The target is a DUF982 domain-containing protein from Rhizobiaceae.

Target sequence: MQNVPWQRPVATSVTAVSNAFEALDLLDHHWPNIKGPRFVKARYACLAALDGRESAEVARETFKDAVAEAQLN

Starting nanobody, numbered sequentially rather than by an antibody scheme: QLQLVESGGGLVQAGGSLRLSCTASGSTNAMGWFRQGPGKEREFVAYIQRKGDSTYYADSVKGRFTISRDNAKNTLYLQMNSLKSEDTAVYYCAAAEKPGGIGISVWGKGTRVTVSS

Predicted structure:
């Protein structure tokens, strides 16, 4: 199943995020201009999870790391 | 509430083309297409950023489908070329609301595409 809801949403200063599609929206439209390596990893993992090539949990964890890197937590 | 209405589905022969449209009732951030074939789970088809400058496609449709959007009309498009019988599905529009809409993803009711061999 693609775009699987995350059992535990990731809280951010913008909103709580519950799946890879919502995560991609935040990464692409609500992120600081300077992007670090965790941003790149998260974007790739969320796209892969949408396509069924990566697990929802890996996408969630990489997104959580990117949120912390960007200080959006 | 943001509402999404798909149109343009129909019956088409393999090798043919269709263009789907999805009109949103207001401004949106990310948009995308998903589909659900007979007896299958819903699957991702394509994603597009708000500005339309970055797109991503499922491997099964790369090179055949093109996602685009016209933000002045609040409309998302999917150009489907070289259609195959496995493309038969109900196609759903998805969108993220703009900020203040709390990042909630919204789905349309779908438009049916049938590809005959």

All structures and outcomes here are computed predictions that have not been tested experimentally.

Problem: How does S105Y compare with the starting nanobody?

Solution: It scores far below the start, which remains the current lead. Binder Ser105 rests against target Phe21 and hydrogen-bonds to Glu22, whereas the tyrosine design cannot be placed reliably. The ring is probably too large for this spot beside the helix.

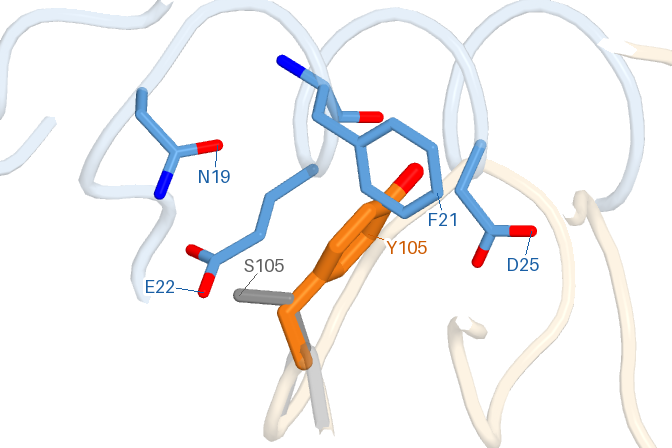
S105Y laid onto the earlier pose near target Phe21 and Glu22, with the old side chain gray, the new one orange and target residues blue. Each close-up shows one of several predicted models, with close polar atoms joined by dashes; the discussion ignores those that don't recur across predictions.

Problem: What does E97G+G100E do?

Solution: This design scores far above the start and becomes the current lead. Neither position had a steady target contact, and now only Gly97 grazes target Asp25. Elsewhere, binder Ala96 gains packing against target Phe21 and binder Ile102 against target Leu26, while binder Asn29 leaves target Asp25. The loop may settle better onto hydrophobic surface, though neither mutation can be credited alone.

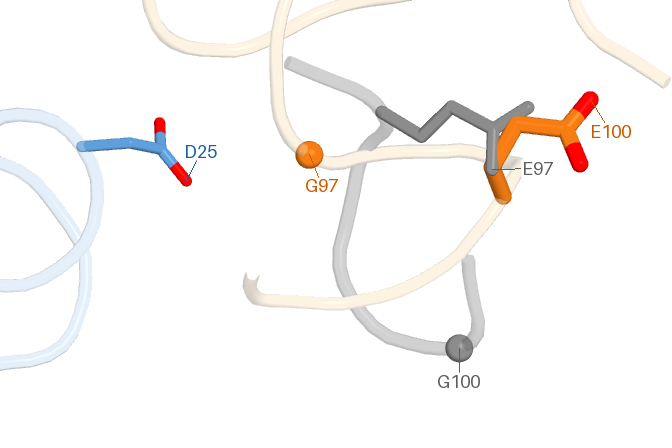
E97G+G100E with target Asp25.

Problem: How does S54R+Y56R fare?

Solution: It scores far below the current lead and is dropped. Binder position 54 loses its light touch on target Arg43. Arg56 still meets target Leu47 but lacks the tyrosine's hydrogen bond to target Arg53, and binder Ile102 leaves target Leu26. Adding positive charges near two target arginines plausibly hurts.

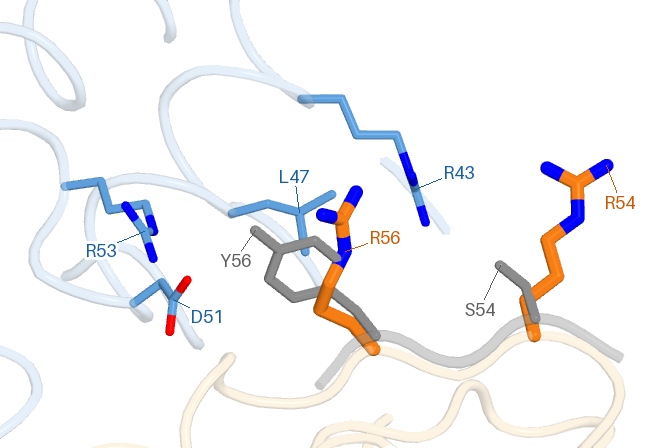
S54R+Y56R with target Arg43, Leu47, Asp51 and Arg53.

Problem: Where does Q49N place?

Solution: Scoring above the current lead, it takes over. Binder Gln49 packed against and hydrogen-bonded to target Asp28, while the shorter Asn49 only brushes Asp28 and His29. Binder Ile102 loses target Leu26, but binder Ser54 gains a hydrogen bond to target Arg43, and binder Asp59 a salt bridge to target Arg53. These new polar links may outweigh the losses.

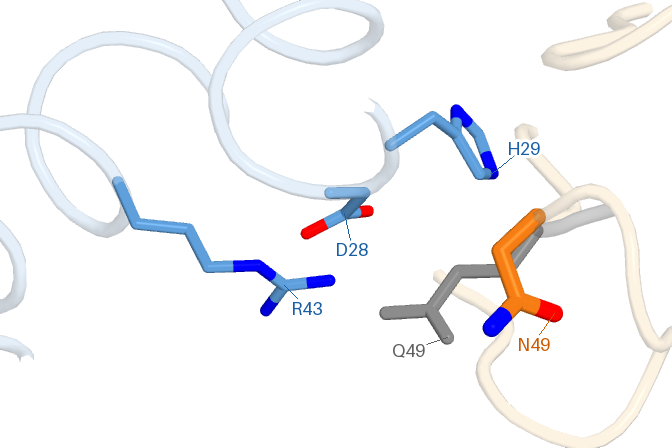
Q49N with target Asp28, His29 and Arg43.

Problem: What follows from Y47T?

Solution: The design scores far below the current lead and is set aside. Binder Tyr47 lies against target Phe21 and Leu24 and hydrogen-bonds to Asp28. With threonine, no dependable binding arrangement emerges. It has a hydroxyl too, but probably lacks the reach and surface to span these helix residues.

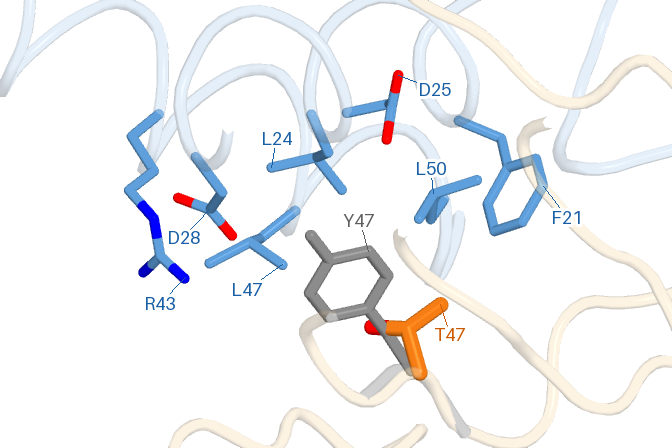
Y47T laid onto the earlier pose, with target Phe21, Leu24 and Asp28.

Problem: How does I102R compare?

Solution: It scores about level with the current lead, so isoleucine stays. Binder Ile102 contacts target Val14, Thr15 and His30, with a backbone hydrogen bond to Thr15. Arg102 merely skims Thr15. The contacts do not explain why this loss costs so little.

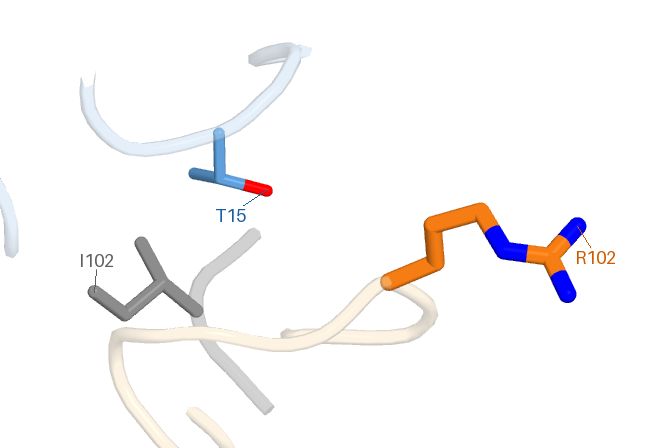
I102R beside target Thr15, with the old binder laid onto the new pose.

Problem: What is the effect of G97S?

Solution: Serine scores far below glycine, which is kept. Binder Gly97 lightly touches target Asp25 and His30, while Ser97 has no lasting contact. The salt bridge from binder Asp59 to target Arg53 disappears, as does the packing of binder Ala96 against target Phe21. Glycine may allow a backbone shape or close approach that a side chain hinders.

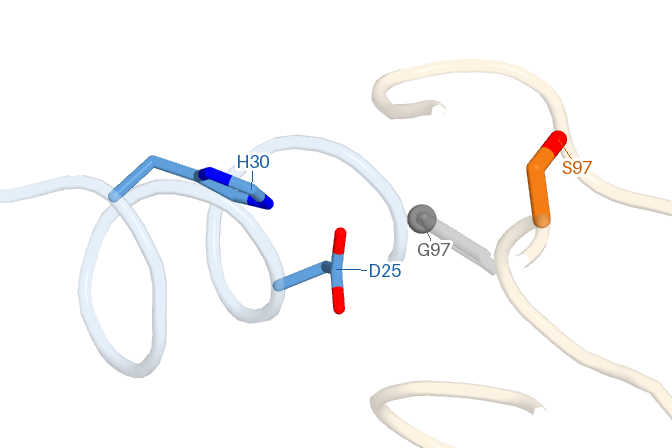
G97S with target Asp25 and His30.

Problem: How does R50H+A96Y perform?

Solution: The pair scores far below the current lead and is discarded. Binder Arg50 had packing and a backbone hydrogen bond with target His29, and binder Ala96 sat against target Phe21 and Asp25. The new complex is too uncertain to read. Tyrosine may crowd the helix, but either mutation could be responsible.

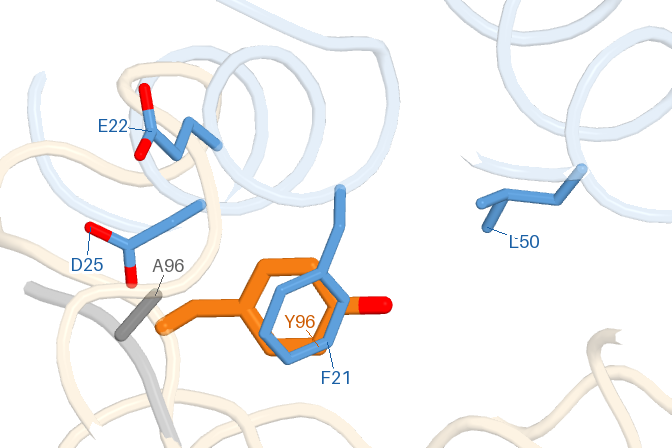
A96Y laid onto the earlier pose, with target Phe21, Glu22, Asp25 and Leu50.

Problem: What happens with A95L?

Solution: It scores far below the current lead, and alanine remains. Both side chains only graze target Phe21, so the contacts do not account for the drop.

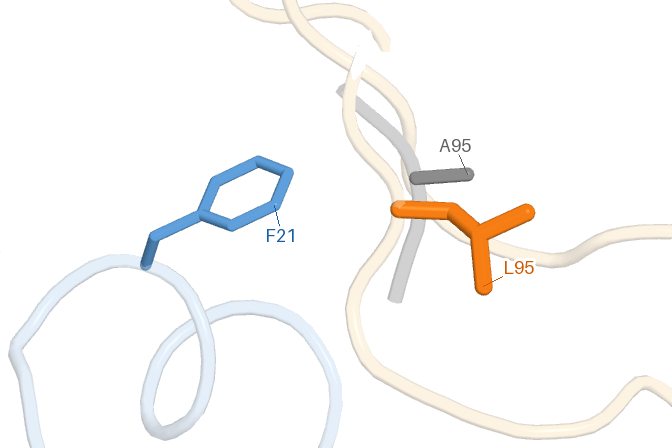
A95L with target Phe21.

Problem: How does K98G fare?

Solution: This design scores above the current lead and replaces it. Neither lysine nor glycine holds a target contact here. However, binder Ile102 trades packing against target Thr15 for Leu26, and binder Gly103 replaces Ala30 in making a backbone hydrogen bond to target Asp25. Added flexibility may let the loop reseat against the helix.

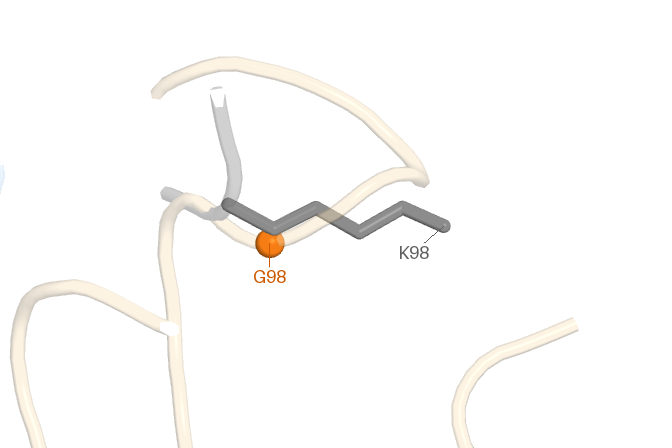
K98G, with no target residue near enough to draw.

Problem: Where does S105K place?

Solution: It scores far below the current lead, which keeps serine. Binder Ser105 nestles against target Phe21 and Glu22, making both backbone and side-chain hydrogen bonds to Glu22. Lys105 retains only the Glu22 packing, and the backbone bond to target Asp25 returns from binder Gly103 to Ala30. Despite lysine's complementary charge, this result and the tyrosine one suggest that the site needs a small residue.

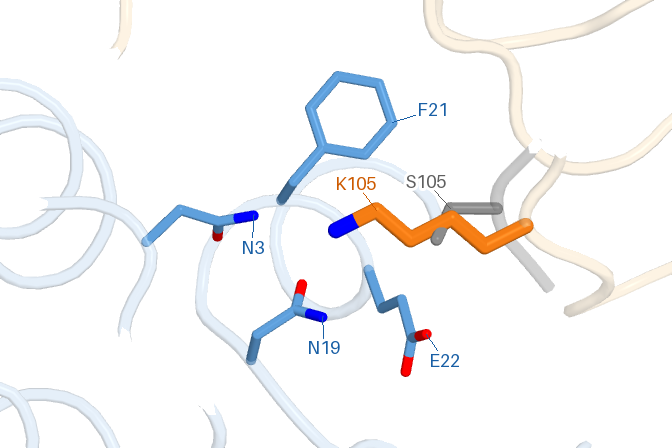
S105K with target Asn3, Asn19, Phe21 and Glu22.

Problem: What does Y47V do?

Solution: Valine scores far below tyrosine and is not adopted. Binder Tyr47 joined target Phe21, Leu24 and Asp28, whereas this design finds no reliable placement. As with threonine, a short branched side chain seems unable to replace a ring tipped with a hydroxyl.

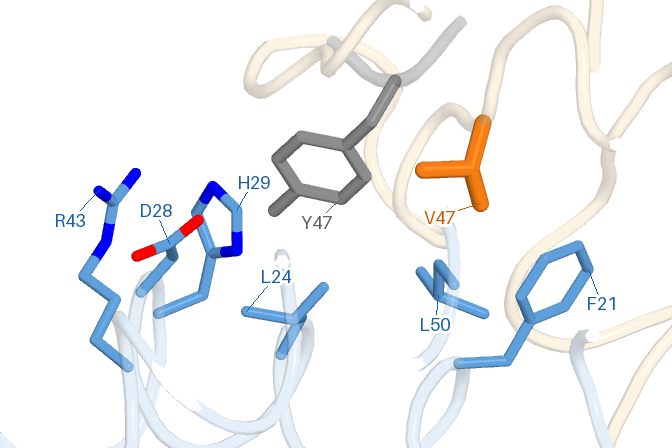
Y47V with target Phe21, Leu24 and Asp28.

Problem: How does G103A+I104L compare?

Solution: The design scores below the current lead and is dropped. Binder Ala103 leans on target Glu22, giving up glycine's backbone hydrogen bond to target Asp25, while position 104 stays marginal. Binder Ala30 regains its backbone bond to Asp25, but binder Ile102 loses target Leu26. The loop appears to shift, though this pair alone cannot show which mutation is responsible.

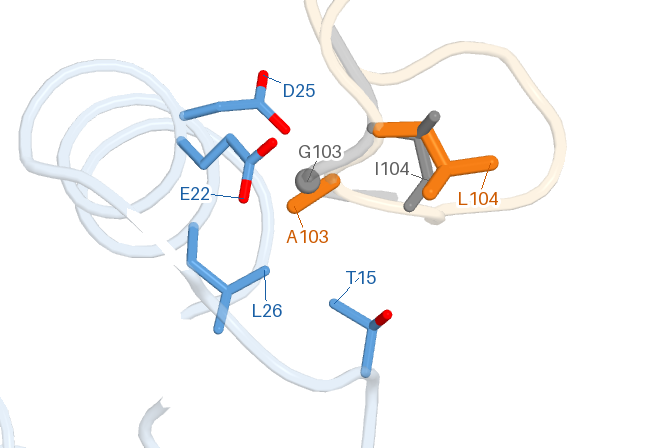
G103A+I104L with target Thr15, Glu22, Asp25 and Leu26.

Problem: What about I104L alone?

Solution: It scores roughly even with the current lead, which is retained. Both isomers just brush target Thr15 and Glu22. This points to G103A as the likely cost in the preceding pair, perhaps because alanine restricts the backbone near target Asp25.

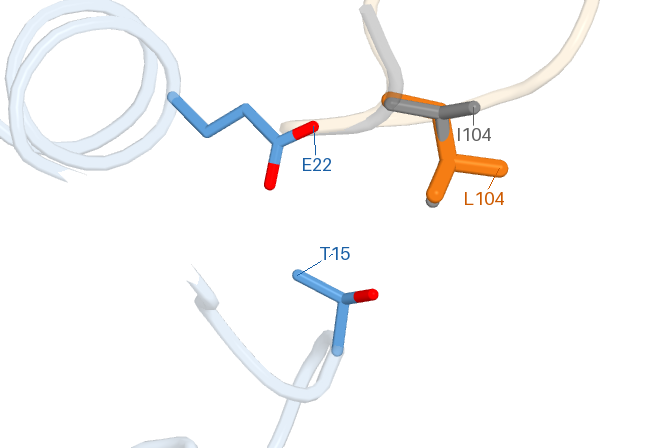
I104L with target Thr15 and Glu22.

Problem: What is the effect of M31L+A95V?

Solution: The pair scores on a par with the current lead and is not carried forward. Both positions only skim target Phe21, before and after. Binder Asn29 gains a hydrogen bond to target Asp25, and binder Ile102 a backbone one to target Thr15. Meanwhile binder Ala30 and Ser105 lose packing against Phe21, and Ser105 loses its backbone bond to target Glu22. The gains and losses may cancel.

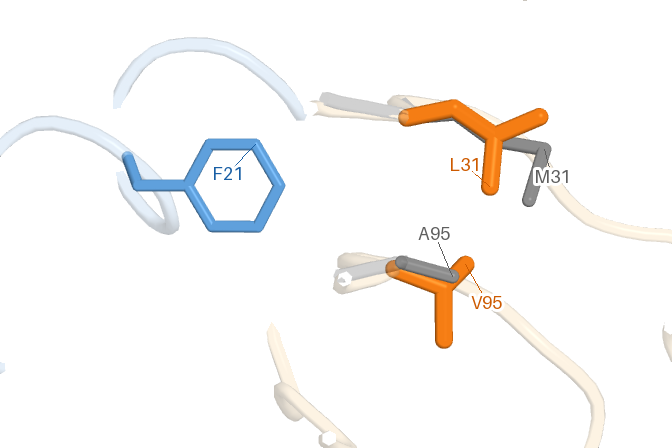
M31L+A95V with target Phe21.

Problem: How does P99S+I104Y perform?

Solution: Scoring far below the current lead, it is set aside. Binder position 99 has no steady contact either way, and Tyr104 loses isoleucine's faint touch on target Thr15 and Glu22. Binder Phe34 leaves target Phe21, while binder Gly103 and Ser105 lose their backbone bonds to target Asp25 and Glu22, respectively. Either removing proline's rigidity or adding tyrosine's bulk could reshape the loop.

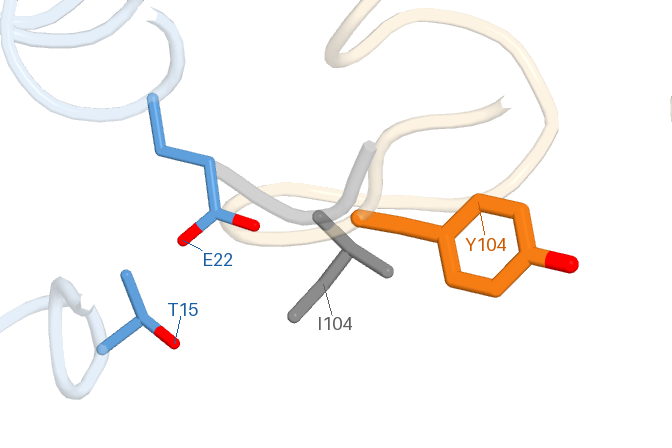
I104Y with target Thr15 and Glu22.

Problem: What happens with A30Y?

Solution: It scores far below the current lead, so alanine stays. Binder Ala30 fits against target Phe21 and Asp25, while the tyrosine design yields no trustworthy complex. There is probably room for a methyl group here but not a ring.

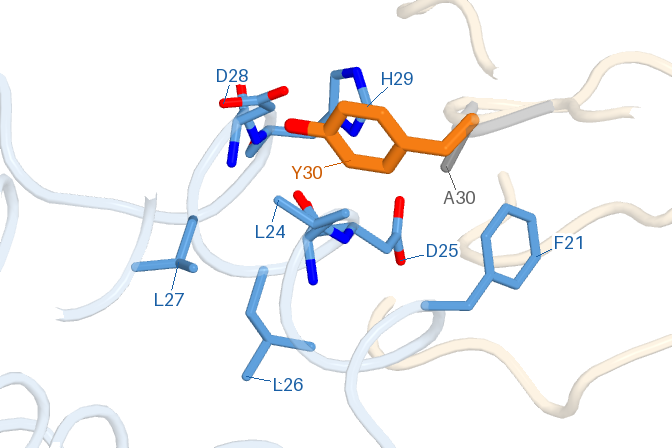
A30Y laid onto the earlier pose, with target Phe21, Asp25 and neighbouring helix residues.

The best design overall carries Q49N+E97G+K98G+G100E, scores far above the start and has a confidently predicted interface.

Its sequence is: QLQLVESGGGLVQAGGSLRLSCTASGSTNAMGWFRQGPGKEREFVAYINRKGDSTYYADSVKGRFTISRDNAKNTLYLQMNSLKSEDTAVYYCAAAGGPEGIGISVWGKGTRVTVSS

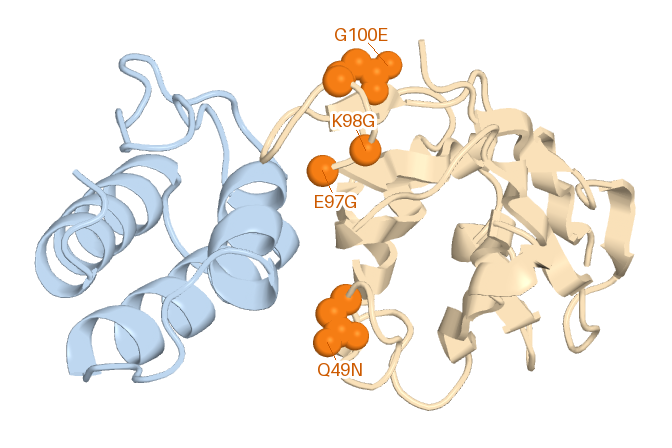
The whole final complex, with the target pale blue, the binder pale orange and side chains that differ from the start as orange spheres.

The predictions favor a binder that surrounds target Phe21 with aromatic rings at positions 34 and 47 and small side chains, namely Ala30, Ala94, Ala96 and Ser105. Binder Tyr47 and Ser105 also supply hydrogen bonds to target Asp28 and Glu22, respectively. Around this core, binder Phe44 covers target Leu50, binder Asn29 and Arg50 meet target His29, and binder Ser54, Tyr56 and Asp59 offer polar or acidic partners to target Arg43 and Arg53.

They also favor asparagine over glutamine at binder position 49, and glycine at 97, 98 and probably 103, apparently for the contacts these allow elsewhere or through the backbone. Arginine at 102 and leucine at 104 are tolerated. The changes to avoid are bulk at 30 or 105, leucine at 95 and short replacements for Tyr47. Tyrosine at 96 or 104 and arginines at 54 and 56 also look unfavorable, although they were tried only in paired mutations.